Point edits to a minibinder against a Chlorophyta ferroxidase

Target, ferroxidase from Chlorophyta (possibly a single domain of it): MESVSEKMEAYVEENDVEGGDVEYSQGVLTVRLGPKGTFVVNKQTPNRQIWLSSPVSGPFRFDFASGRWVYHRDGRDLVRQLEEEVGGLVGAPLRLD

Starting binder: QSIKEILAEYGAINKDGDMVMPDPEDEKVILNWKMLVPLLKRLEKEEKDPRYKFQIKLIIMFFELNRGWFAKKLAELEAQQ

Folding the sequences together gives this model.
């Protein structure tokens, strides 16, 4: 989560995202993209889960499996989904790994 | 029946008694999210441990940020009768 936060901050700054702001506090990562929307990512340590609120695709709950955060219904990867959705909204490649 | 017992039935409290995010695609959660939010708000006001209080606030925020999504999923479930 801290590595994702740092990379997201650099990305928003490097691409001069209008209304862009990244905040990480108490296990909650908030990525504001101005008029494009806001992502919220929250780590749920007791259950080893991460909760995502995406302005693109809605809410998801990811489970930790084999070193990855995986959505149980289709196997999608949290990090990949963030790269695709944030990168799509901003229009520039994002790599978080 | 206590607020915590009700919330546990909807997956907002795990077996160890921790406050957790419920599964947003659980049909019980989708059908009942409007009832769950006032219960969470009441529990948040009564909770004295700052760590649990903060977690309850996050769950409330989850439902409020995604009101439209839950309303859409509810309509889809009702249409499947």
């Amino acid at each position: 989560m801290e590595s994702v936060s740092e990379k997201m901050e650099a990305y928003v700054e490097e691409n001069d995202v209008e209304g862009g702001d990244v905040e990480y506090s108490q296990g909650v990562l908030t990525v504001r993209l101005g008029p494009k929307g806001t992502f919220v990512v929250n780590k749920q340590t007791p259950n080893r889960q991460i909760w995502l609120s995406s302005p693109v695709s809605g809410p998801f709950r990811f489970d930790f499996a084999s070193g990855r955060w995986v959505y149980h219904r289709d196997g999608r990867d949290l990090v990949r989904q963030l790269e695709e959705e944030v990168g799509g909204l901003v229009g520039a490649p994002l790599r978080l790994d | 029946q206590s607020i915590k017992e009700i919330l546990a039935e909807y997956g907002a409290i795990n077996k160890d008694g921790d406050m957790v995010m419920p599964d947003p695609e659980d049909e019980k959660v989708i059908l009942n999210w409007k009832m769950l939010v006032p219960l969470l708000k009441r529990l948040e006001k009564e909770e004295k441990d700052p760590r649990y209080k903060f977690q309850i606030k996050l769950i409330i925020m989850f439902f409020e940020l995604n009101r439209g999504w839950f309303a859409k999923k509810l309509a889809e479930l009702e249409a499947q009768q």

All structures and binding effects here are predictions from modelled complexes, and none was measured.

1. Q55S was predicted to bind about as well as the starting design. Gln55, in the binder's third helix, had hydrogen-bonded to the target's Gln44, while the shorter serine made no lasting contact. That bond apparently contributed little, and the starting design stayed on as the current lead.

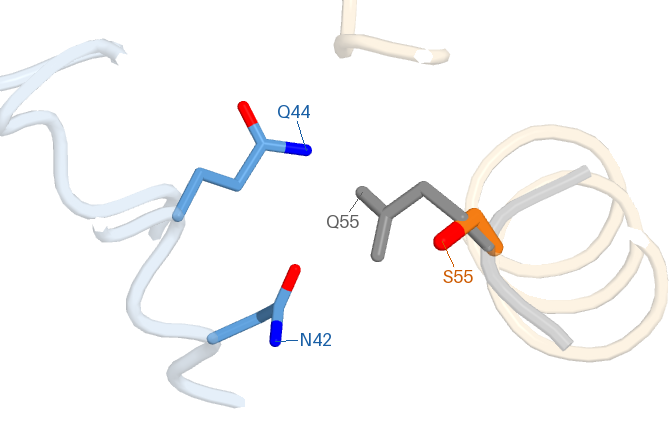
Q55S beside target Asn42 and Gln44, with the old side chain in gray, the new one in orange and target residues in blue. Here and below, any dashes link polar atoms that lie close in one sampled model; the description keeps to bonds found in a majority of the models.

2. N66K was strongly disfavored by the calculation and was dropped. Asn66, further along helix 3, had hydrogen-bonded to target Ser53 and rested against Pro59. With lysine, the model could not place the binder reliably, so the new contacts are unknown. A long, charged side chain may not fit where the small amide did.

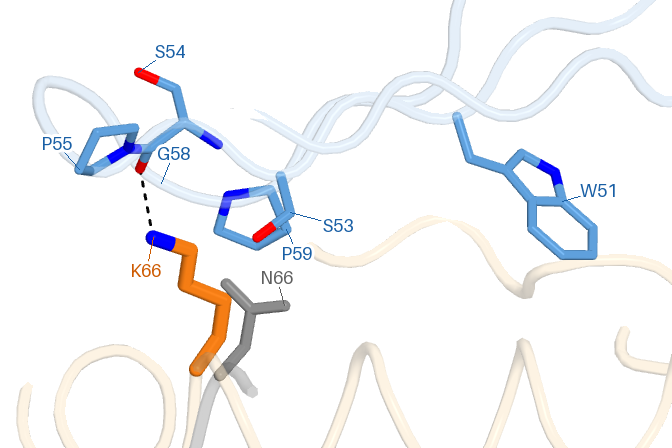
N66K with target Trp51, Ser53 and Pro59.

3. D18V was predicted to bind better and became the current lead. Asp18, in a binder loop, had leaned on target Pro46, whereas valine had no steady partner. Elsewhere, binder Met21 and Pro24 gained packing against target Arg61, and binder Phe62 against target Leu52. The benefit may have been indirect, through the way the loop settled.

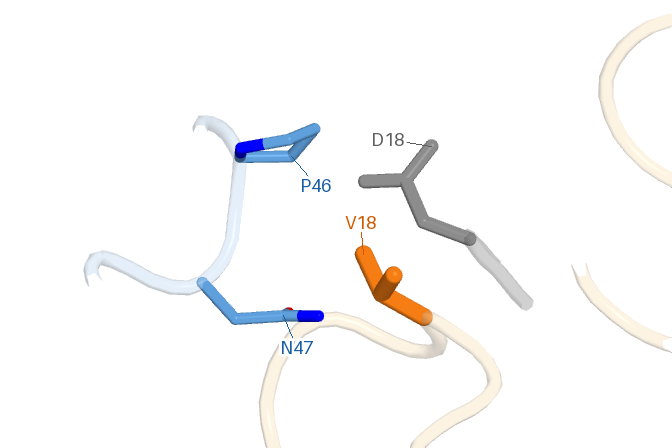
D18V near target Pro46 and Asn47.

4. G11K+D23L was computed to be unfavorable, leaving the current lead in place. Binder loop position 11 made no stable target contact as either residue. Asp23, also in a loop, had packed against target Arg61 and formed a salt bridge with Arg73. Leucine touched Arg61 and His72 but could not pair with a charge. The missing salt bridge is a plausible cause, although replacing a flexible glycine could also have mattered.

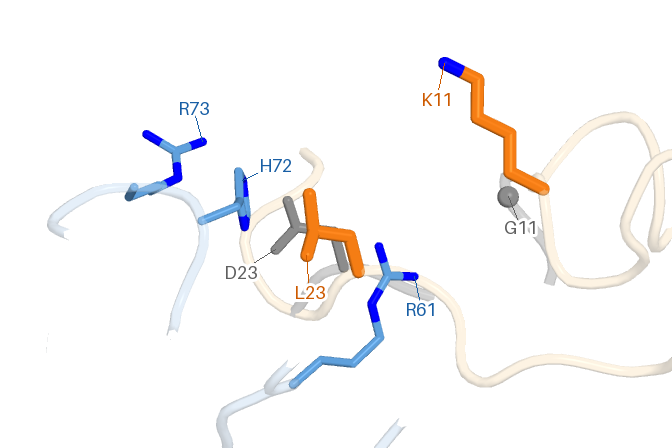
D23L and G11K, shown with target Arg61, His72 and Arg73.

5. M21L+E25R was predicted to boost binding, and this mutant took over as the current lead. In the binder loop, Leu21 kept methionine's packing on target Trp51 and its backbone hydrogen bond to Arg61, but no longer packed against that arginine. Glu25 had hydrogen-bonded to target Tyr71 and touched Arg73. Arg25 instead hydrogen-bonded to the target backbone at Ser57 and Pro59 and lay against Phe60 and Tyr71, while binder Asp23 picked up a hydrogen bond to Tyr71. Arginine's reach and hydrogen-bond donors suit exposed backbone carbonyls, but this mutant could not apportion credit between the edits.

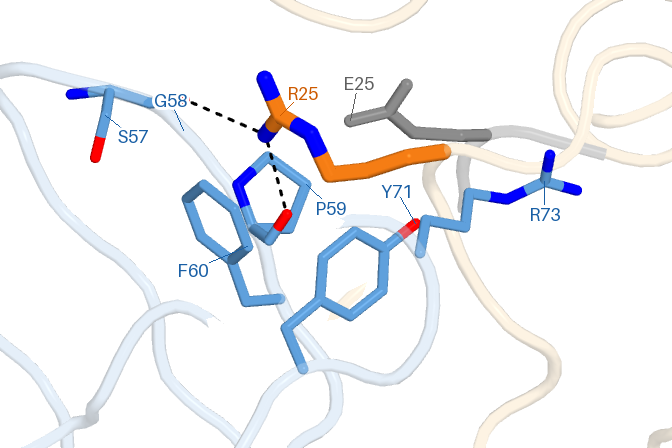
E25R with target Ser57, Pro59, Phe60, Tyr71 and Arg73.

6. R42Q+F62N was much less likely to bind, by the model, and was set aside. Position 42, in the binder's second helix, had no persistent target contact before or after. Phe62, in helix 3, had covered target Trp51, Leu52 and Ser53. Asparagine kept only Trp51 of these and added a hydrogen bond to the target's Asn42. Lost nonpolar packing was the likelier culprit, though both edits were in play.

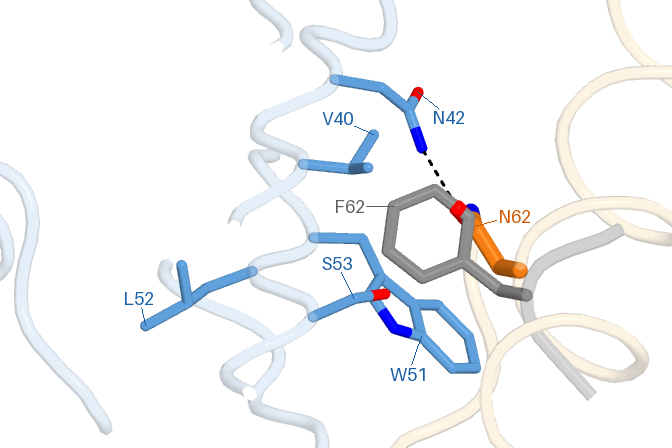
F62N with target Asn42, Trp51, Leu52 and Ser53.

7. F62N alone was predicted to bind far worse than the current lead, so this edit sufficed for a large loss. Asn62 again traded packing on target Leu52 and Ser53 for a hydrogen bond to Asn42, and binder Ile59 came off target Trp51. One polar bond seemed a poor exchange for hydrophobic cover over this strand.

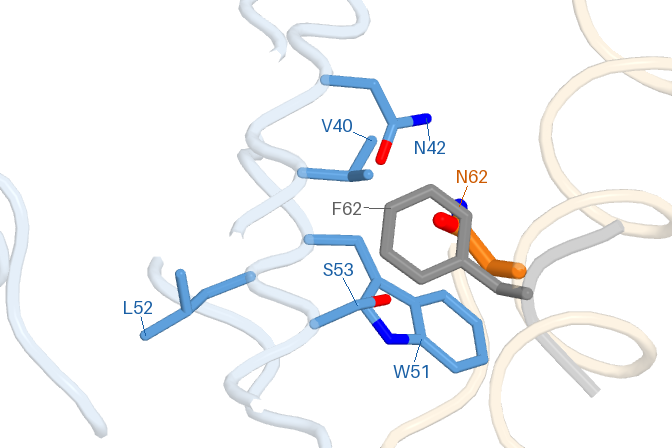
F62N shown against target Val40, Asn42, Trp51, Leu52 and Ser53.

8. V20A was predicted to diminish binding and was not kept. Val20, in the binder loop, had packed against target Asn47, while alanine only grazed Asn47 and Gln49. The salt bridge from binder Asp26 to target Arg73 also disappeared. A methyl group was probably too small to hold this part of the loop against the target.

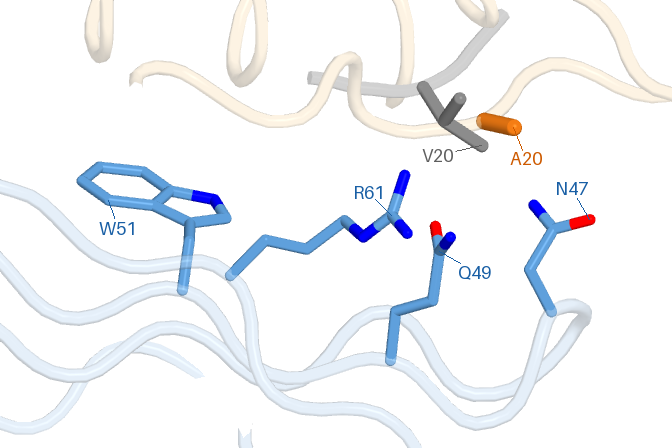
V20A near target Asn47 and Gln49.

9. P22K was computed to be highly unfavorable and was discarded. Proline and lysine both merely brushed target Arg61, so direct contacts did not explain the result. The binder did lose Asp26's salt bridge to target Arg73 and Phe62's packing on target Leu52. Proline may have stiffened the loop in a useful shape, and a positive charge near Arg61 may have been unwelcome.

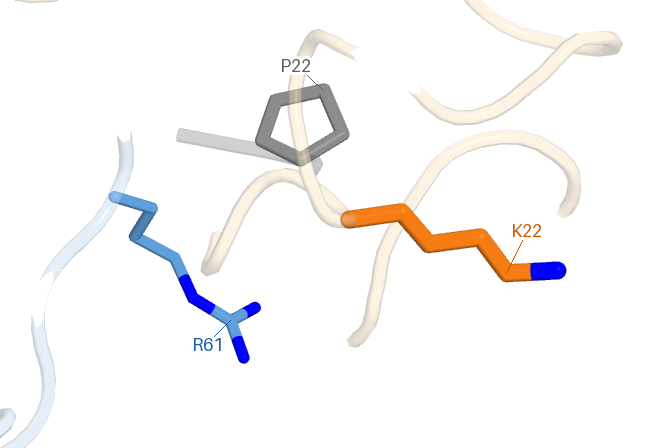
P22K next to target Arg61.

10. R25M was disfavored by the calculation, and the current lead kept its arginine. Methionine still packed on target Phe60 and Tyr71 and also touched Arg73, but it could not make the hydrogen bonds to the backbone of Ser57 and Pro59. This suggested that arginine's polar tip mattered, beyond the packing any long side chain could supply.

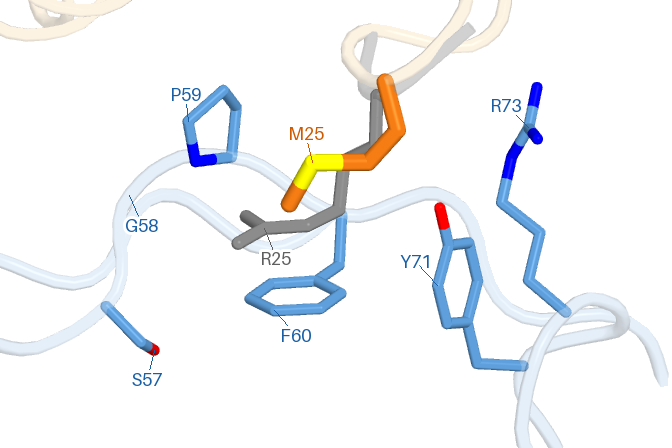
R25M with target Ser57, Pro59, Phe60, Tyr71 and Arg73.

11. L21S was predicted to diminish binding sharply and went no further. Serine still touched target Trp51, but the backbone hydrogen bond to Arg61 was gone, as were binder Asp23's contacts with target Tyr71. Both methionine and leucine had supported the Arg61 bond, so a sizeable hydrophobic side chain probably seated the loop where its backbone could pair with the target.

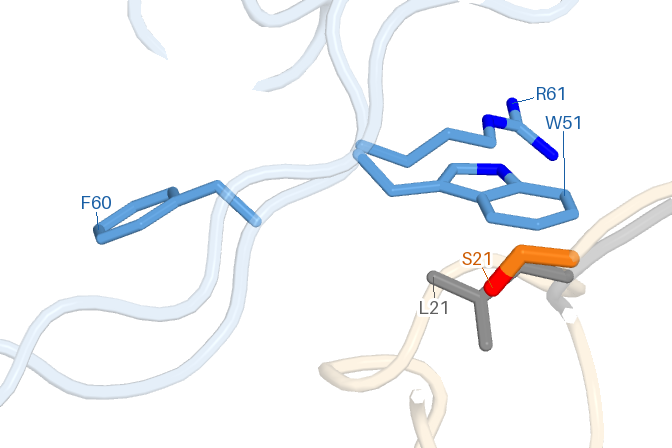
L21S with target Trp51, Phe60 and Arg61.

12. L58F was far less likely to bind, by the model, and the current lead stood. Leu58, in helix 3, had only lightly touched target Val28, Asn42, Gln44 and Trp51. Phenylalanine packed against Trp51, but the hydrogen bonds from binder Asn14 to target Asn47 and from binder Gln55 to target Gln44 were lost. The larger ring may have pushed the binder out of position, though the contacts hardly accounted for so large a drop.

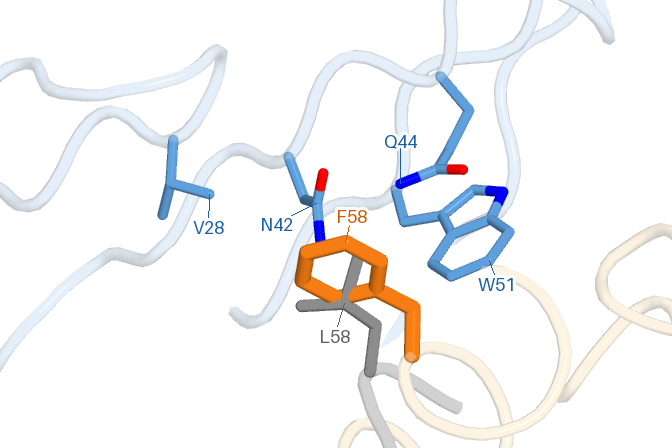
L58F among target Val28, Asn42, Gln44 and Trp51.

13. F70Y was predicted to bind worse and was not carried forward. Either ring at this helix 3 position packed on target Pro59. The added hydroxyl found no hydrogen-bond partner on the target, and binder Asn14 lost its bond to target Asn47. Shielding a polar group from water may have carried a cost, but the contacts gave no clear answer.

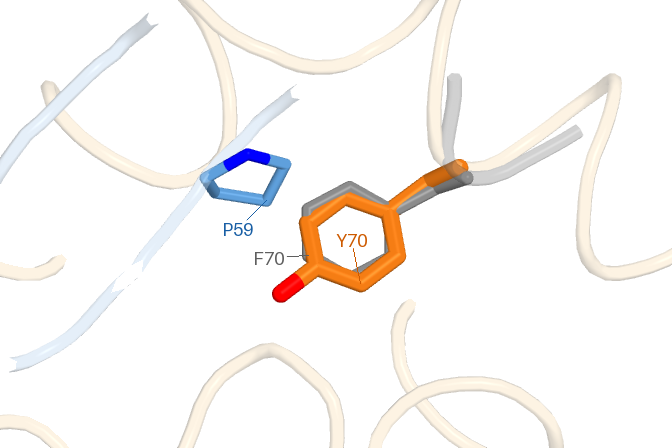
F70Y against target Pro59.

14. F62E was computed to be unfavorable, so the current lead was unchanged. Glutamate packed on target Trp51 and Pro59 and formed a salt bridge with Arg61, but gave up phenylalanine's contacts with Leu52 and Ser53. Binder Val20 and Leu21 also lost their packing on target Asn47 and Trp51, respectively. The charge pair may explain why the penalty was milder than with asparagine, yet the site still seemed to prefer a nonpolar residue.

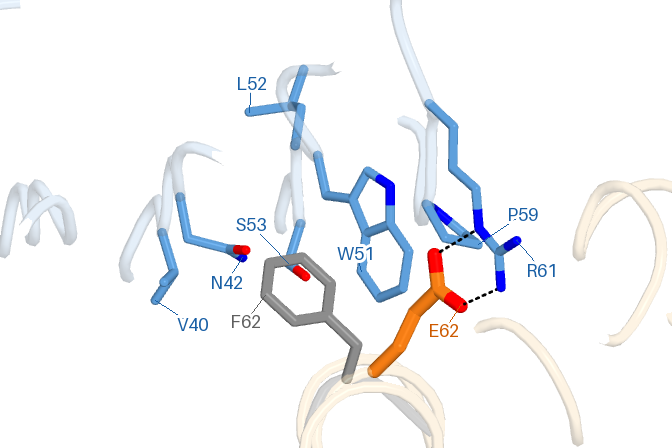
F62E with target Trp51, Leu52, Ser53, Pro59 and Arg61.

15. F62N+K72R was heavily disfavored by the calculation and was rejected. Neither lysine nor arginine at position 72 of helix 3 engaged the target steadily. Binder Asn62 once more bonded to target Asn42 and touched Trp51, without Leu52 or Ser53. The outcome resembled that of F62N alone, with no sign of rescue by K72R.

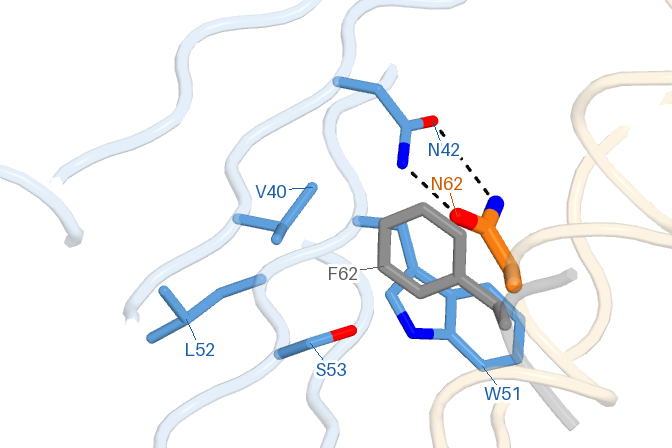
F62N alongside target Asn42, Trp51, Leu52 and Ser53.

16. F62I was predicted to bind better and became the current lead. Isoleucine made only light contact with target Trp51, Leu52, Ser53 and Pro59, less than phenylalanine's packing on the first three. However, binder Leu58 now packed on target Trp51, and binder Trp69 hydrogen-bonded to the backbone of target Ser57. A smaller side chain that remained hydrophobic may have let helix 3 settle more snugly.

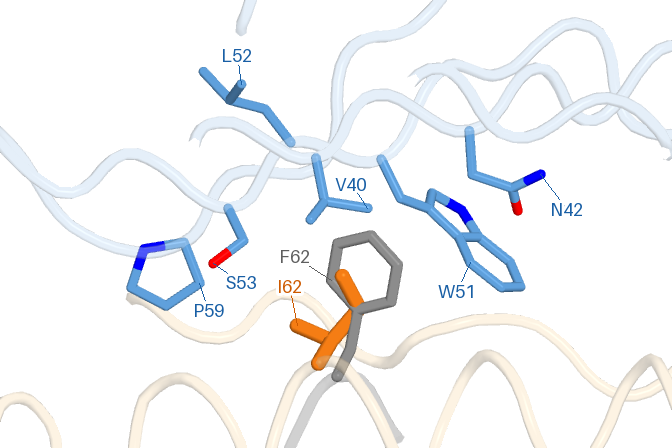
F62I with target Trp51, Leu52, Ser53 and Pro59.

The best design overall carried D18V+M21L+E25R+F62I. It was predicted to bind far better than the starting design, with a confidently modelled interface.

Final binder: QSIKEILAEYGAINKDGVMVLPDPRDEKVILNWKMLVPLLKRLEKEEKDPRYKFQIKLIIMIFELNRGWFAKKLAELEAQQ

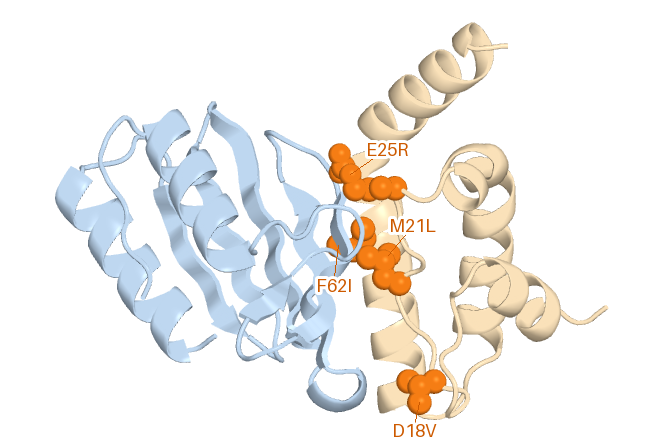
The whole final complex, with the target in pale blue, the binder in pale orange and side chains that differ from the start as orange spheres.

For this target, the predictions favored moderately sized hydrophobic side chains around its Trp51, supplied by binder Leu21, Leu58, Ile59 and Ile62. Along the binder's third helix, they favored the small amide of Asn66 at target Ser53 and the ring of Phe70 on target Pro59, where binder Trp69 also packed. The bond from binder Gln55 to target Gln44 appeared dispensable.

In the binder loop, the predictions favored valine at 18 and 20, proline at 22, and arginine at 25 to reach the target backbone at Ser57 and Pro59. Binder Asp23 and Asp26 supplied negative charge opposite target Arg73, though neither was tested alone. The calculations argued against polar residues at binder positions 21 and 62, lysine at 22 or 66, alanine at 20, methionine at 25, phenylalanine at 58 and tyrosine at 70.